This handout follows one nanobody through a series of edits against one target, a TIGR00725 family protein from an Actinomycetes bacterium. The target sequence shown may be a single domain of the full protein.

Target sequence: MNTPPYVAVIGASNATEWELASAERVGQLLAEAGYVLVCGGLGGVMDAAARGSAAGGGISIGILPDNERDSASRHLTVAIATGFGEARNVIVARSADAVIAVGGDAVTQLRRLLPQMS
Starting nanobody: QVQLVESGGGLVQAGGSLRLSCTASGRTSSIISMAWFRQAPGKEREFLATVIFSTGTKYYMDSVKGRFTISRDKGKNTVYLQMDSLKPEDTAVYYCTAEALGGLGEEYWGQGTQVTVSS

Here is the predicted structure of the unmutated complex.
Amino acid sequence: MNTPPYVAVIGASNATEWELASAERVGQLLAEAGYVLVCGGLGGVMDAAARGSAAGGGISIGILPDNERDSASRHLTVAIATGFGEARNVIVARSADAVIAVGGDAVTQLRRLLPQMS
Amino acid sequence: QVQLVESGGGLVQAGGSLRLSCTASGRTSSIISMAWFRQAPGKEREFLATVIFSTGTKYYMDSVKGRFTISRDKGKNTVYLQMDSLKPEDTAVYYCTAEALGGLGEEYWGQGTQVTVSS
């Protein structure tokens, strides 16, 4: 009864183009590997990662800070409105088996997960 | 098992244009994105533009946005970099890269093509 690993992807809402491209690539790579993506469900890195996941046919879960799903990335498979604001980040973190922080070498961080993914 | 070959570099005067091409061969069906980087002498390699194959999304470095355009010919496994309004500071070796499936991503690089912009 093995479940797929959950991987959290975090990063800026006002990310650079390189960070957005990296997030999108990471999202697709996770999807193709059969891992579930977890994120804060908003824009920037979170939206790009969800877009990549959707393109790869993956499952993505957004844990949103608001009482409503209105701000959710439209690429998410599942959006959960919590109303917890920034405190919802605890749920993102605790749901994940590993975390990728997009801000530099996001693909390198993903490659460091190879022992866990094989 | 992906090979990348760049072409289209050369000498051009400031204000001019060049179009770079990069053709992928080998196991090209595994490619998820292609990108352009450049490296001027004594400087770090810098990202310029990328296209994500599955979504068609394009990303550009701010300093080239509006002047450079990445495009893809899906049927020929080729991406292009159209470079307009070239400046002497655009002088560099231009590299094509590809990210491909293979484990959790394999990165491939071309040998580079020289672009020289004279004033």
């Amino acid at each position: 009864m093995n479940t797929p690993p959950y991987v959290a992807v975090i990063g800026a809402s006002n990310a650079t183009e390189w960070e957005l491209a990296s997030a999108e690539r990471v999202g697709q790579l996770l999807a193709e590997a059969g891992y579930v993506l977890v994120c804060g469900g908003l824009g920037g890195v979170m939206d790009a990662a969800a877009r990549g996941s959707a393109a790869g046919g993956g499952i993505s879960i957004g844990i949103l800070p608001d009482n409503e799903r209105d701000s959710a990335s439209r690429h998410l498979t599942v959006a959960i409105a919590t109303g917890f604001g920034e405190a919802r980040n605890v749920i993102v973190a605790r749901s994940a088996d590993a975390v990728i922080a997009v801000g530099g070498d996001a693909v390198t961080q993903l490659r460091r997960l190879l022992p866990q993914m094989s | 098992q992906v090979q990348l070959v760049e072409s289209g570099g050369g000498l051009v005067q400031a204000g001019g244009s060049l179009r770079l091409s990069c053709t992928a061969s080998g196991r090209t069906s595994s490619i998820i994105s292609m990108a352009w980087f450049r490296q001027a002498p004594g400087k770090e390699r810098e990202f310029l533009a990328t296209v994500i194959f599955s979504t068609g999304t394009k990303y550009y470095m701010d300093s080239v946005k509006g002047r450079f355009t990445i495009s893809r010919d899906k049927g020929k496994n080729t991406v292009y970099l159209q470079m307009d309004s070239l400046k002497p500071e655009d002088t560099a070796v231009y590299y094509c890269t590809a990210e491909a499936l293979g484990g959790l991503g394999e990165e491939y690089w071309g040998q580079g093509t020289q672009v020289t912009v004279s004033s």

Residues are numbered sequentially along each chain, so the nanobody numbers do not follow a standard antibody scheme. Structures and binding outcomes alike are computed; no laboratory affinity measurement supports them.

The starting design sits mostly against helices of the target, and charge is everywhere at this site. Target Glu17, Glu24 and Glu32 offer negative charge, while target Arg25, Arg51 and Arg111 offer positive charge. Between them lie nonpolar patches, including target Trp18, Leu20, Ala21 and Leu114.

The nanobody meets this surface with its three variable loops and part of its framework. In the first loop, Ile32 touches target Gln28 and Leu29, and Ser33 touches target Arg25. In the second, Tyr59 lies against target Glu17, Leu20 and Ala21 and hydrogen-bonds to target Glu24 and Arg51. In the third, Glu99 forms a salt bridge with target Arg111. From the framework, Phe37 and Phe47 meet target Trp18, and Lys65 pairs with target Glu17.

Each step below tries its edits on the best design so far, called the parent. Cover the answer and make your own guess first.

## Step 1: Ile52Val/Leu104Phe

How does Ile52Val/Leu104Phe change affinity for the target?

Prediction: Probably lowers it, by a large margin.

The starting design remains the parent. There, second-loop Ile52 touches target Glu24 and third-loop Leu104 touches target Leu114. With both edits in place, neither residue has a reliable modelled position. Valine is smaller than isoleucine and phenylalanine is bulkier than leucine, so a poorer fit is a possible reason, but the pair cannot say which edit matters.

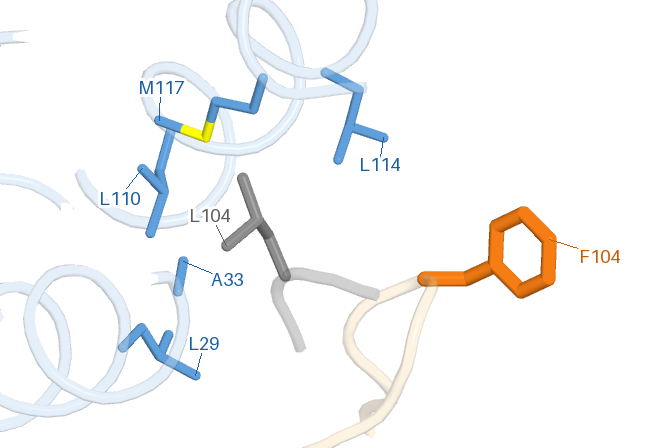
Close-up of Leu104Phe laid onto the earlier design's pose, with the old side chain gray, the new one orange, and target residues including Leu29, Leu110 and Leu114 blue. Only one of the repeated predictions is pictured each time, with dashes for its possible hydrogen bonds; the description keeps to bonds found in a majority of the models.

## Step 2: Ile32Val/Ile52Phe

Does Ile32Val/Ile52Phe impair binding of this binder to the target?

Prediction: No, it improves binding.

Both edits carry forward into a new parent. In the first loop, Val32 keeps the contact with target Gln28 but gives up Leu29. In the second, Ile52 touches only target Glu24, whereas Phe52 reaches target Ala21, Glu24 and Arg25. The larger aromatic side chain probably helps by covering more of the helix, though the two edits arrive together and the gain is not yet assigned.

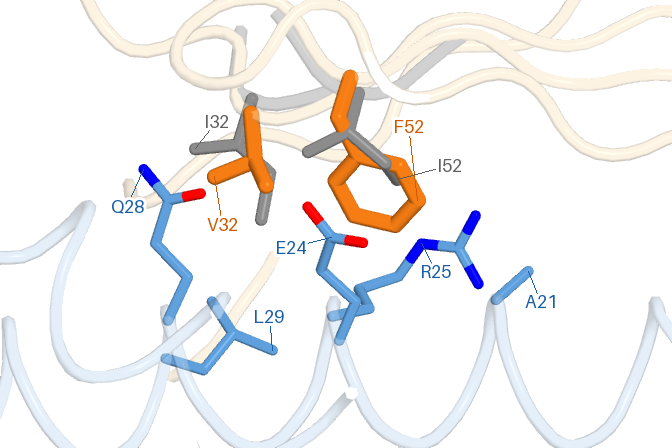
Close-up of Ile32Val and Ile52Phe, with target Ala21, Glu24, Arg25, Gln28 and Leu29 drawn.

## Step 3: Gly105Asp

Is binding to the target worse or better with Gly105Asp?

Prediction: Worse.

The parent keeps Gly105, a third-loop residue whose backbone hydrogen-bonds to target Arg111. Asp105 has no steady contact of its own. Nearby residues partly make up for it: the backbone of Ala100 now hydrogen-bonds to target Arg111, and Glu106 touches it too. But Leu104 loses target Leu114. A negative charge near an arginine looks attractive on paper; here it seems not to repay the contacts that shift.

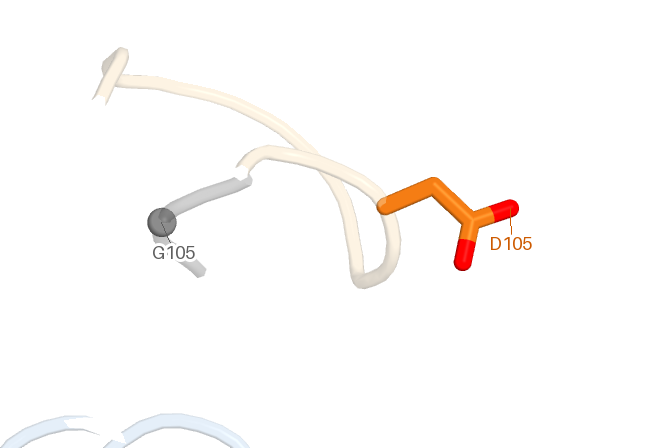
Close-up of Gly105Asp, with the old binder laid onto the new pose and no target residue close enough to be drawn.

## Step 4: Thr55His/Glu99Tyr

Is Thr55His/Glu99Tyr an upgrade?

Prediction: No, a steep downgrade.

The parent is unchanged. Its second-loop Thr55 hydrogen-bonds to target Glu24 and touches target Arg51, while third-loop Glu99 touches target Arg25 and forms a salt bridge with target Arg111. Neither replacement can be placed with confidence. Tyrosine lacks glutamate's negative charge, so it cannot keep that salt bridge, which may be part of the loss. How much belongs to Thr55His is left open.

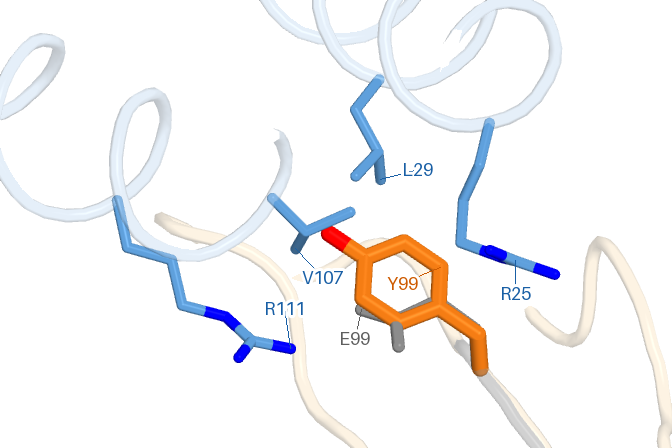
Close-up of Glu99Tyr laid onto the earlier design's pose, with target Arg25, Leu29, Val107 and Arg111 drawn.

## Step 5: Leu101Trp

What's Leu101Trp likely to do to binding?

Prediction: Likely nothing.

The parent keeps Leu101. This third-loop residue rests against target Glu32, and Trp101 does the same. The new side chain is much larger and aromatic, yet it reaches no additional target residue. A likely reason for the flat result is that a charged neighbor gives extra nonpolar bulk little to work with.

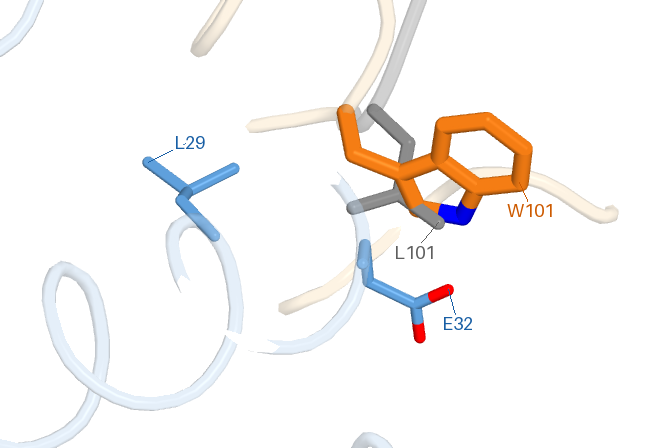
Close-up of Leu101Trp, with target Leu29 and Glu32 drawn.

## Step 6: Tyr59Asp

How does Tyr59Asp change affinity for the target?

Prediction: Probably lowers it, and greatly.

The parent stays as it is. Its second-loop Tyr59 lies against target Glu17, Leu20 and Ala21 and hydrogen-bonds to target Glu24 and Arg51. For Asp59 the model gives no dependable placement. The edit removes the aromatic ring and puts a negative charge near two target glutamates, so repulsion and lost nonpolar contact are the probable cause.

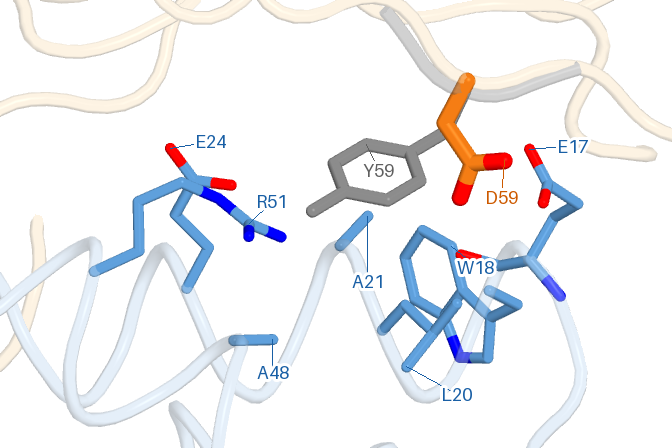
Close-up of Tyr59Asp laid onto the earlier design's pose, with target residues including Glu17, Leu20, Ala21, Glu24 and Arg51 drawn.

## Step 7: Tyr59Phe/Glu99Pro

Does Tyr59Phe/Glu99Pro impair binding of this binder to the target?

Prediction: Yes, binding is badly impaired.

Neither edit is kept. Phe59 retains an aromatic ring but lacks the hydroxyl of Tyr59, which in the parent hydrogen-bonds to target Glu24 and Arg51. Pro99 lacks the charge that Glu99 uses to pair with target Arg111. Both changes plausibly cost polar contacts. The modelled interface is too uncertain to show what replaces them, and the step cannot divide the loss between the two.

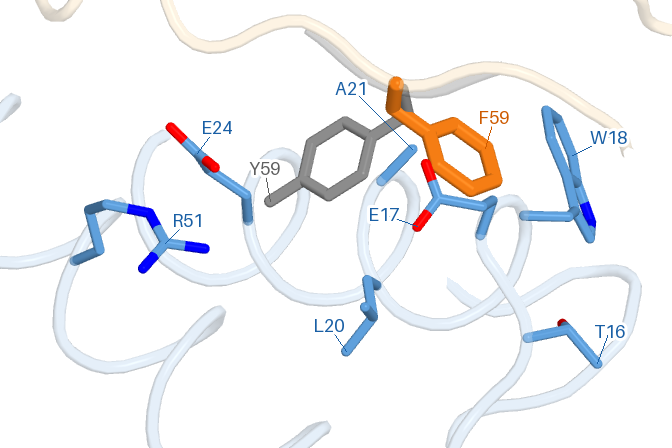
Close-up of Tyr59Phe laid onto the earlier design's pose, with target residues including Glu17, Leu20, Ala21, Glu24 and Arg51 drawn.

## Step 8: Ser54Tyr/Ala100Ile

Is binding to the target worse or better with Ser54Tyr/Ala100Ile?

Prediction: Far worse.

The parent holds its place. Its second-loop Ser54 makes only light contact with target Gln28 and Ala55, and third-loop Ala100 only grazes target Leu29. Both edits add bulk where the parent has small side chains, and crowding is a reasonable suspicion. With no trustworthy pose for the variant, it stays a suspicion, and either edit could be the main culprit.

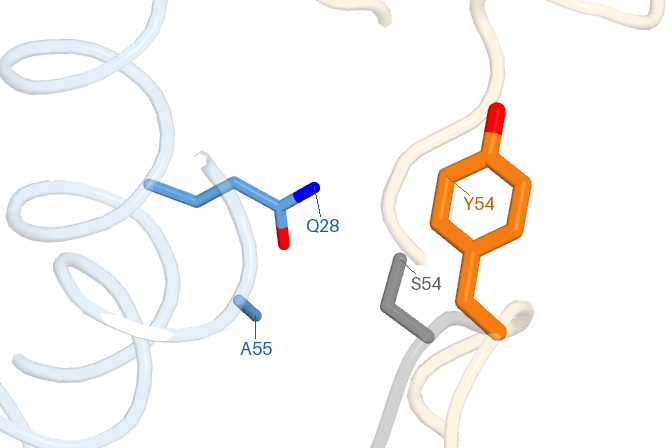
Close-up of Ser54Tyr laid onto the earlier design's pose, with target Gln28 and Ala55 drawn.

## Step 9: Tyr59Ala

Is Tyr59Ala an upgrade?

Prediction: No, a severe downgrade.

Tyr59 stays in the parent. Alanine brings no charge to the site; it simply takes away the ring that meets target Glu17, Leu20 and Ala21 and the hydroxyl needed for side-chain hydrogen bonds to target Glu24 and Arg51. Once again the model cannot settle the edited residue. As a single edit, this suggests that the tyrosine side chain itself matters a great deal.

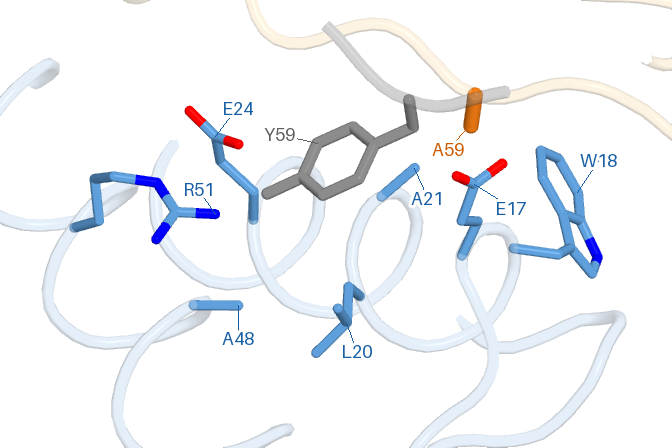
Close-up of Tyr59Ala, with target residues including Glu17, Leu20, Ala21, Glu24 and Arg51 drawn.

## Step 10: Phe52Arg/Ser54Arg

What's Phe52Arg/Ser54Arg likely to do to binding?

Prediction: Likely diminish it, and heavily.

The parent is retained. Its Phe52 covers target Ala21, Glu24 and Arg25, while Ser54 sits lightly near target Gln28 and Ala55. Two arginines bring two positive charges to the second loop. Target Glu24 might welcome one, but target Arg25 would repel it, and the aromatic contact is gone. That may explain the loss, although no confident contacts are available for either arginine and their effects are not separated.

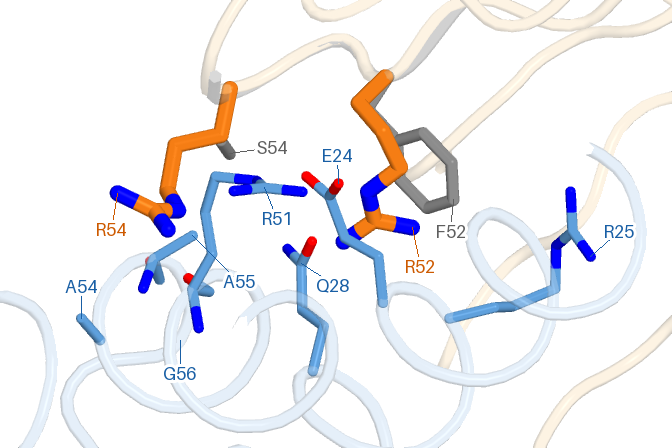
Close-up of Phe52Arg and Ser54Arg laid onto the earlier design's pose, with target residues including Glu24, Arg25, Gln28 and Ala55 drawn.

## Step 11: Leu101Gly

How does Leu101Gly change affinity for the target?

Prediction: Probably raises it.

Gly101 joins Val32 and Phe52 in the new parent. Leu101 rests against target Glu32; Gly101 has only slight contact with target Leu29 and Glu32. The contacts alone do not explain a gain, since they become weaker. One cautious inference is that a large nonpolar side chain is poorly matched to a charged glutamate, so little is lost by removing it.

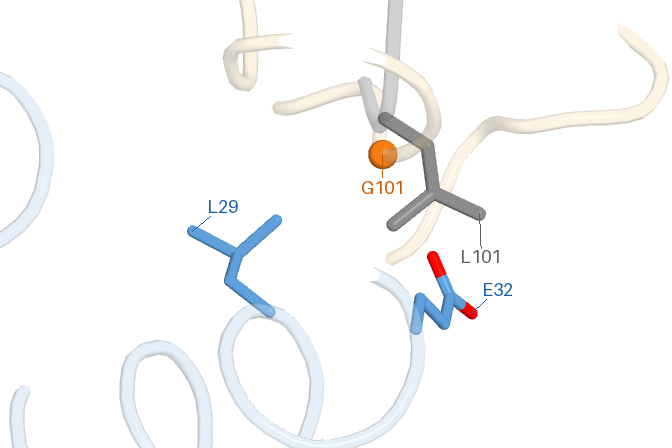
Close-up of Leu101Gly, with target Leu29 and Glu32 drawn.

## Step 12: Phe52Tyr

Does Phe52Tyr impair binding of this binder to the target?

Prediction: Yes, binding is strongly impaired.

Phe52 remains in the parent, against target Ala21, Glu24 and Arg25. Tyrosine keeps the aromatic ring and adds one hydroxyl, a small change on paper. The model nevertheless loses its confident placement of the residue. Perhaps the added polar group is unwelcome here, but the contacts do not show how so small an edit costs so much.

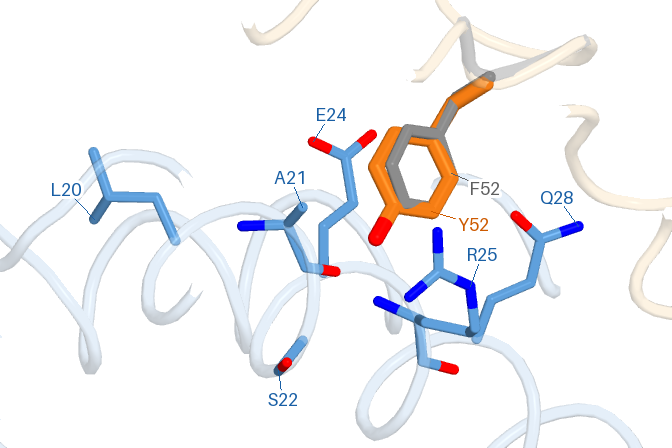
Close-up of Phe52Tyr laid onto the earlier design's pose, with target residues including Ala21, Glu24, Arg25 and Gln28 drawn.

## Step 13: Phe52Ile

Is binding to the target worse or better with Phe52Ile?

Prediction: Far worse.

The parent keeps Phe52. This edit restores the starting design's residue at position 52 while leaving Val32 and Gly101 in place. Isoleucine is nonpolar but has no aromatic ring, and its contacts can no longer be modelled reliably. The result suggests that Phe52 is important to the gain in step 2, at least alongside Val32 and Gly101.

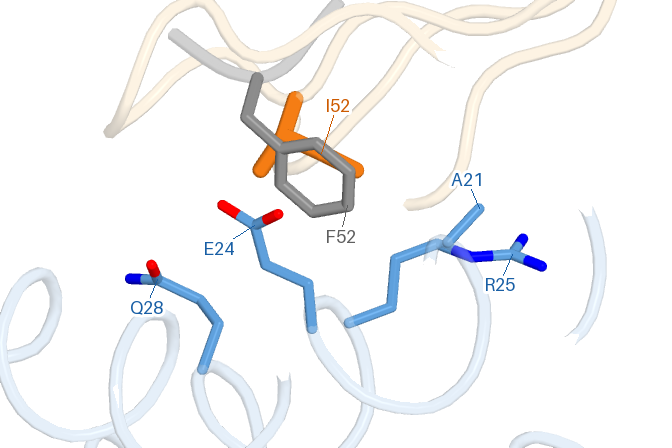
Close-up of Phe52Ile, with target Ala21, Glu24, Arg25 and Gln28 drawn.

## Step 14: Tyr59Glu

Is Tyr59Glu an upgrade?

Prediction: No, a large downgrade.

The parent goes on with Tyr59. Glutamate is longer than the aspartate of step 6 but carries the same negative charge, and it too faces target Glu17 and Glu24. Its position is not resolved with any confidence. Like charges near one another, together with the missing ring, are again the likely reason.

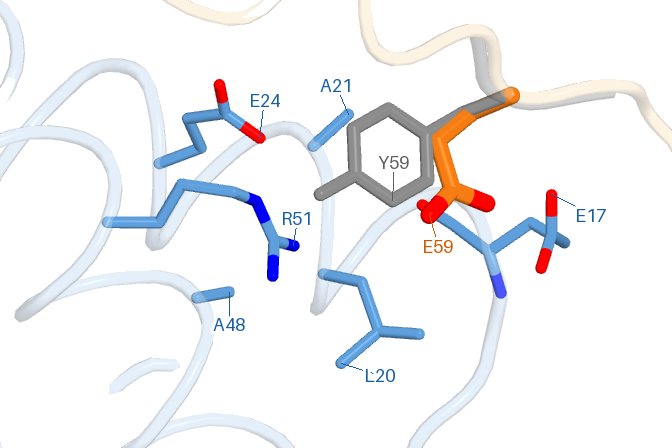
Close-up of Tyr59Glu laid onto the earlier design's pose, with target residues including Glu17, Leu20, Ala21, Glu24 and Arg51 drawn.

## Step 15: Phe52Asp

What's Phe52Asp likely to do to binding?

Prediction: Likely diminish it by a wide margin.

Phe52 is kept. Aspartate could in principle attract target Arg25, but it would also repel target Glu24, and it has none of the aromatic surface that meets target Ala21. The model offers no secure contacts for it. Swapping a large nonpolar side chain for a small charged one probably accounts for the drop.

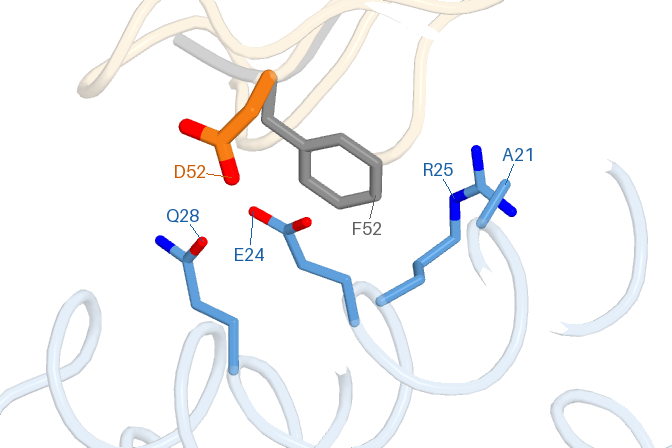
Close-up of Phe52Asp laid onto the earlier design's pose, with target Ala21, Glu24, Arg25 and Gln28 drawn.

## Step 16: Lys58Arg

How does Lys58Arg change affinity for the target?

Prediction: Probably leaves it unchanged.

The parent keeps Lys58, a second-loop residue at the edge of the contact area that only brushes target Glu17. Arg58 does the same. Both side chains are positively charged, so the swap preserves the character of a contact that is slight to begin with.

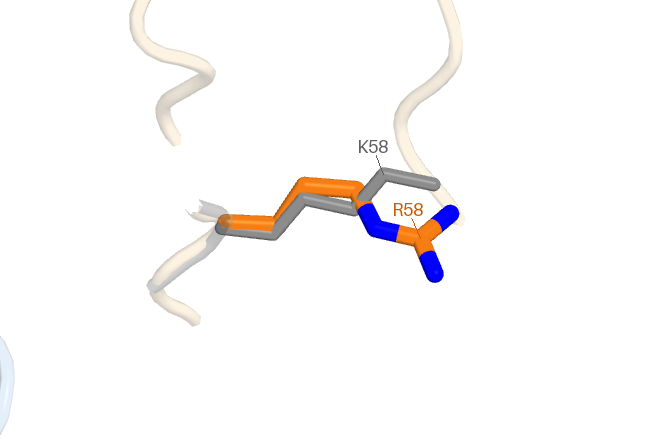
Close-up of Lys58Arg, with no target residue close enough to be drawn.

## Step 17: Glu99Tyr

Does Glu99Tyr impair binding of this binder to the target?

Prediction: Yes, binding is impaired.

Glu99 stays. This is one half of step 4, now tried alone. Tyr99 still touches target Arg25 and gains target Val107, but the salt bridge with target Arg111 disappears, and that lost charge pairing is the likely cost. The predicted drop is smaller than for the pair in step 4, which hints that Thr55His also hurts, though the two steps start from different parents.

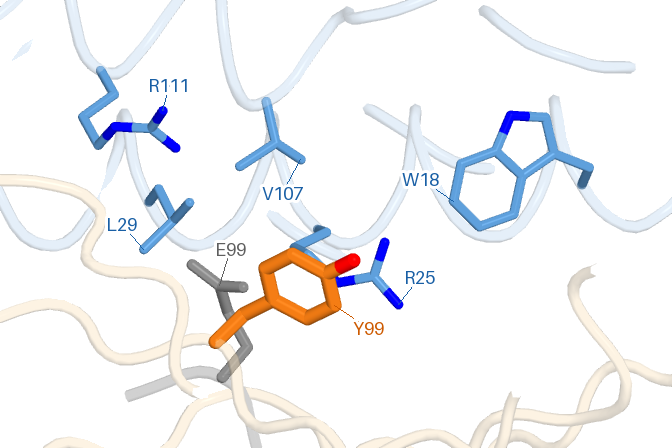
Close-up of Glu99Tyr, with target residues including Arg25, Leu29, Val107 and Arg111 drawn.

## Step 18: Ser33Asp

Is binding to the target worse or better with Ser33Asp?

Prediction: Far better.

Asp33 enters the parent. In the first loop, Ser33 hydrogen-bonds to target Arg25; Asp33 forms a salt bridge with it instead. Neighboring Val32 now touches target Arg25 as well, while Thr50 loses its hydrogen bond to that residue. Pairing a negative charge with the arginine probably outweighs the lost bond.

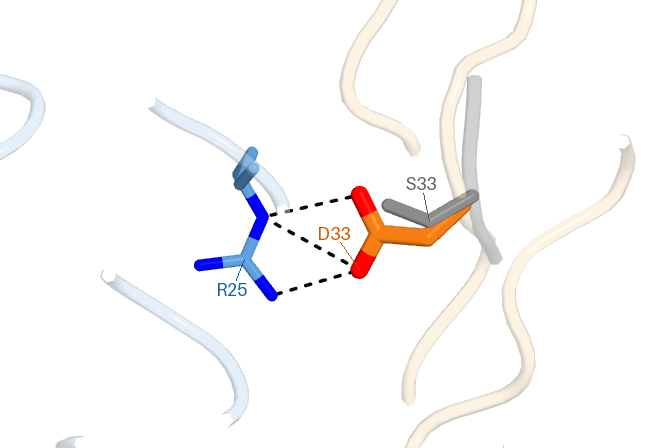
Close-up of Ser33Asp, with target Arg25 drawn.

## Step 19: Gly101Ala

Is Gly101Ala an upgrade?

Prediction: No, more of a sidegrade.

The parent keeps Gly101. Ala101 makes a fuller contact with target Glu32 than glycine's slight one, yet the predicted binding barely moves. One small nonpolar methyl group beside a charged residue probably adds little.

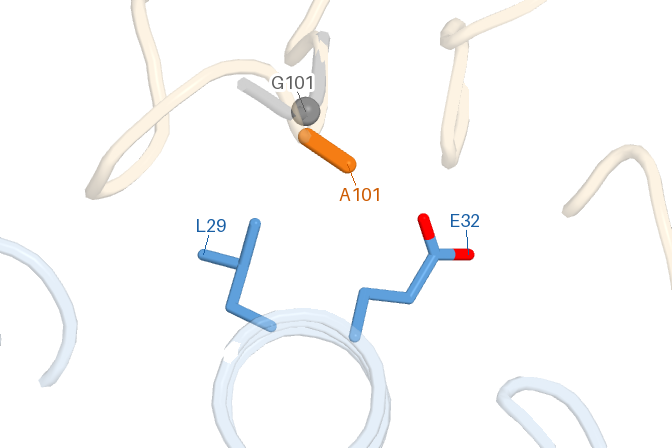
Close-up of Gly101Ala, with target Leu29 and Glu32 drawn.

## Where the design ends up

The best design is the parent from step 18. It carries Ile32Val, Ser33Asp, Ile52Phe and Leu101Gly, and is predicted to bind far better than the starting nanobody.

Final nanobody: QVQLVESGGGLVQAGGSLRLSCTASGRTSSIVDMAWFRQAPGKEREFLATVFFSTGTKYYMDSVKGRFTISRDKGKNTVYLQMDSLKPEDTAVYYCTAEAGGGLGEEYWGQGTQVTVSS

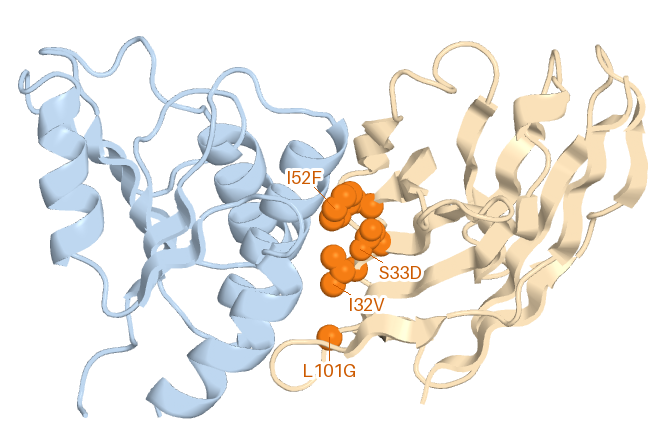
The whole final complex, with the target pale blue, the binder pale orange, and the side chains that differ from the start shown as orange spheres.

## What this target wants from a binder

The predictions favor an aromatic second loop against the target helix around Ala21 and Glu24. Position 52 favors phenylalanine: tyrosine, isoleucine and aspartate each do far worse alone, and arginine does far worse alongside Ser54Arg. Position 59 favors tyrosine, with both its ring and its hydroxyl. Alanine, aspartate and glutamate each fail badly in the predictions, and phenylalanine does so only in company with Glu99Pro, so the hydroxyl's share is less certain.

They also favor negative charge facing the target's arginines. Asp33 pairs with target Arg25, and Glu99 pairs with target Arg111. Placement matters, though: acids at 52 or 59, close to target glutamates, are predicted to be costly, and so is Gly105Asp. Keep glycine at 105, where the backbone bonds to target Arg111.

Position 101 needs no large side chain. Glycine and alanine are predicted to be equivalent, and tryptophan is no better than leucine. At position 58, lysine and arginine look interchangeable.

Some advice rests on thinner evidence. Keeping Thr55, small residues at 54 and 100, and Leu104 against target Leu114 is sensible, but edits there are tried only in pairs. Phe37 and Phe47 against target Trp18, and Lys65 with target Glu17, persist from start to finish without being tested. Overall, the predictions favor matching charge to charge, keeping the two second-loop aromatics, and avoiding added bulk or misplaced charge.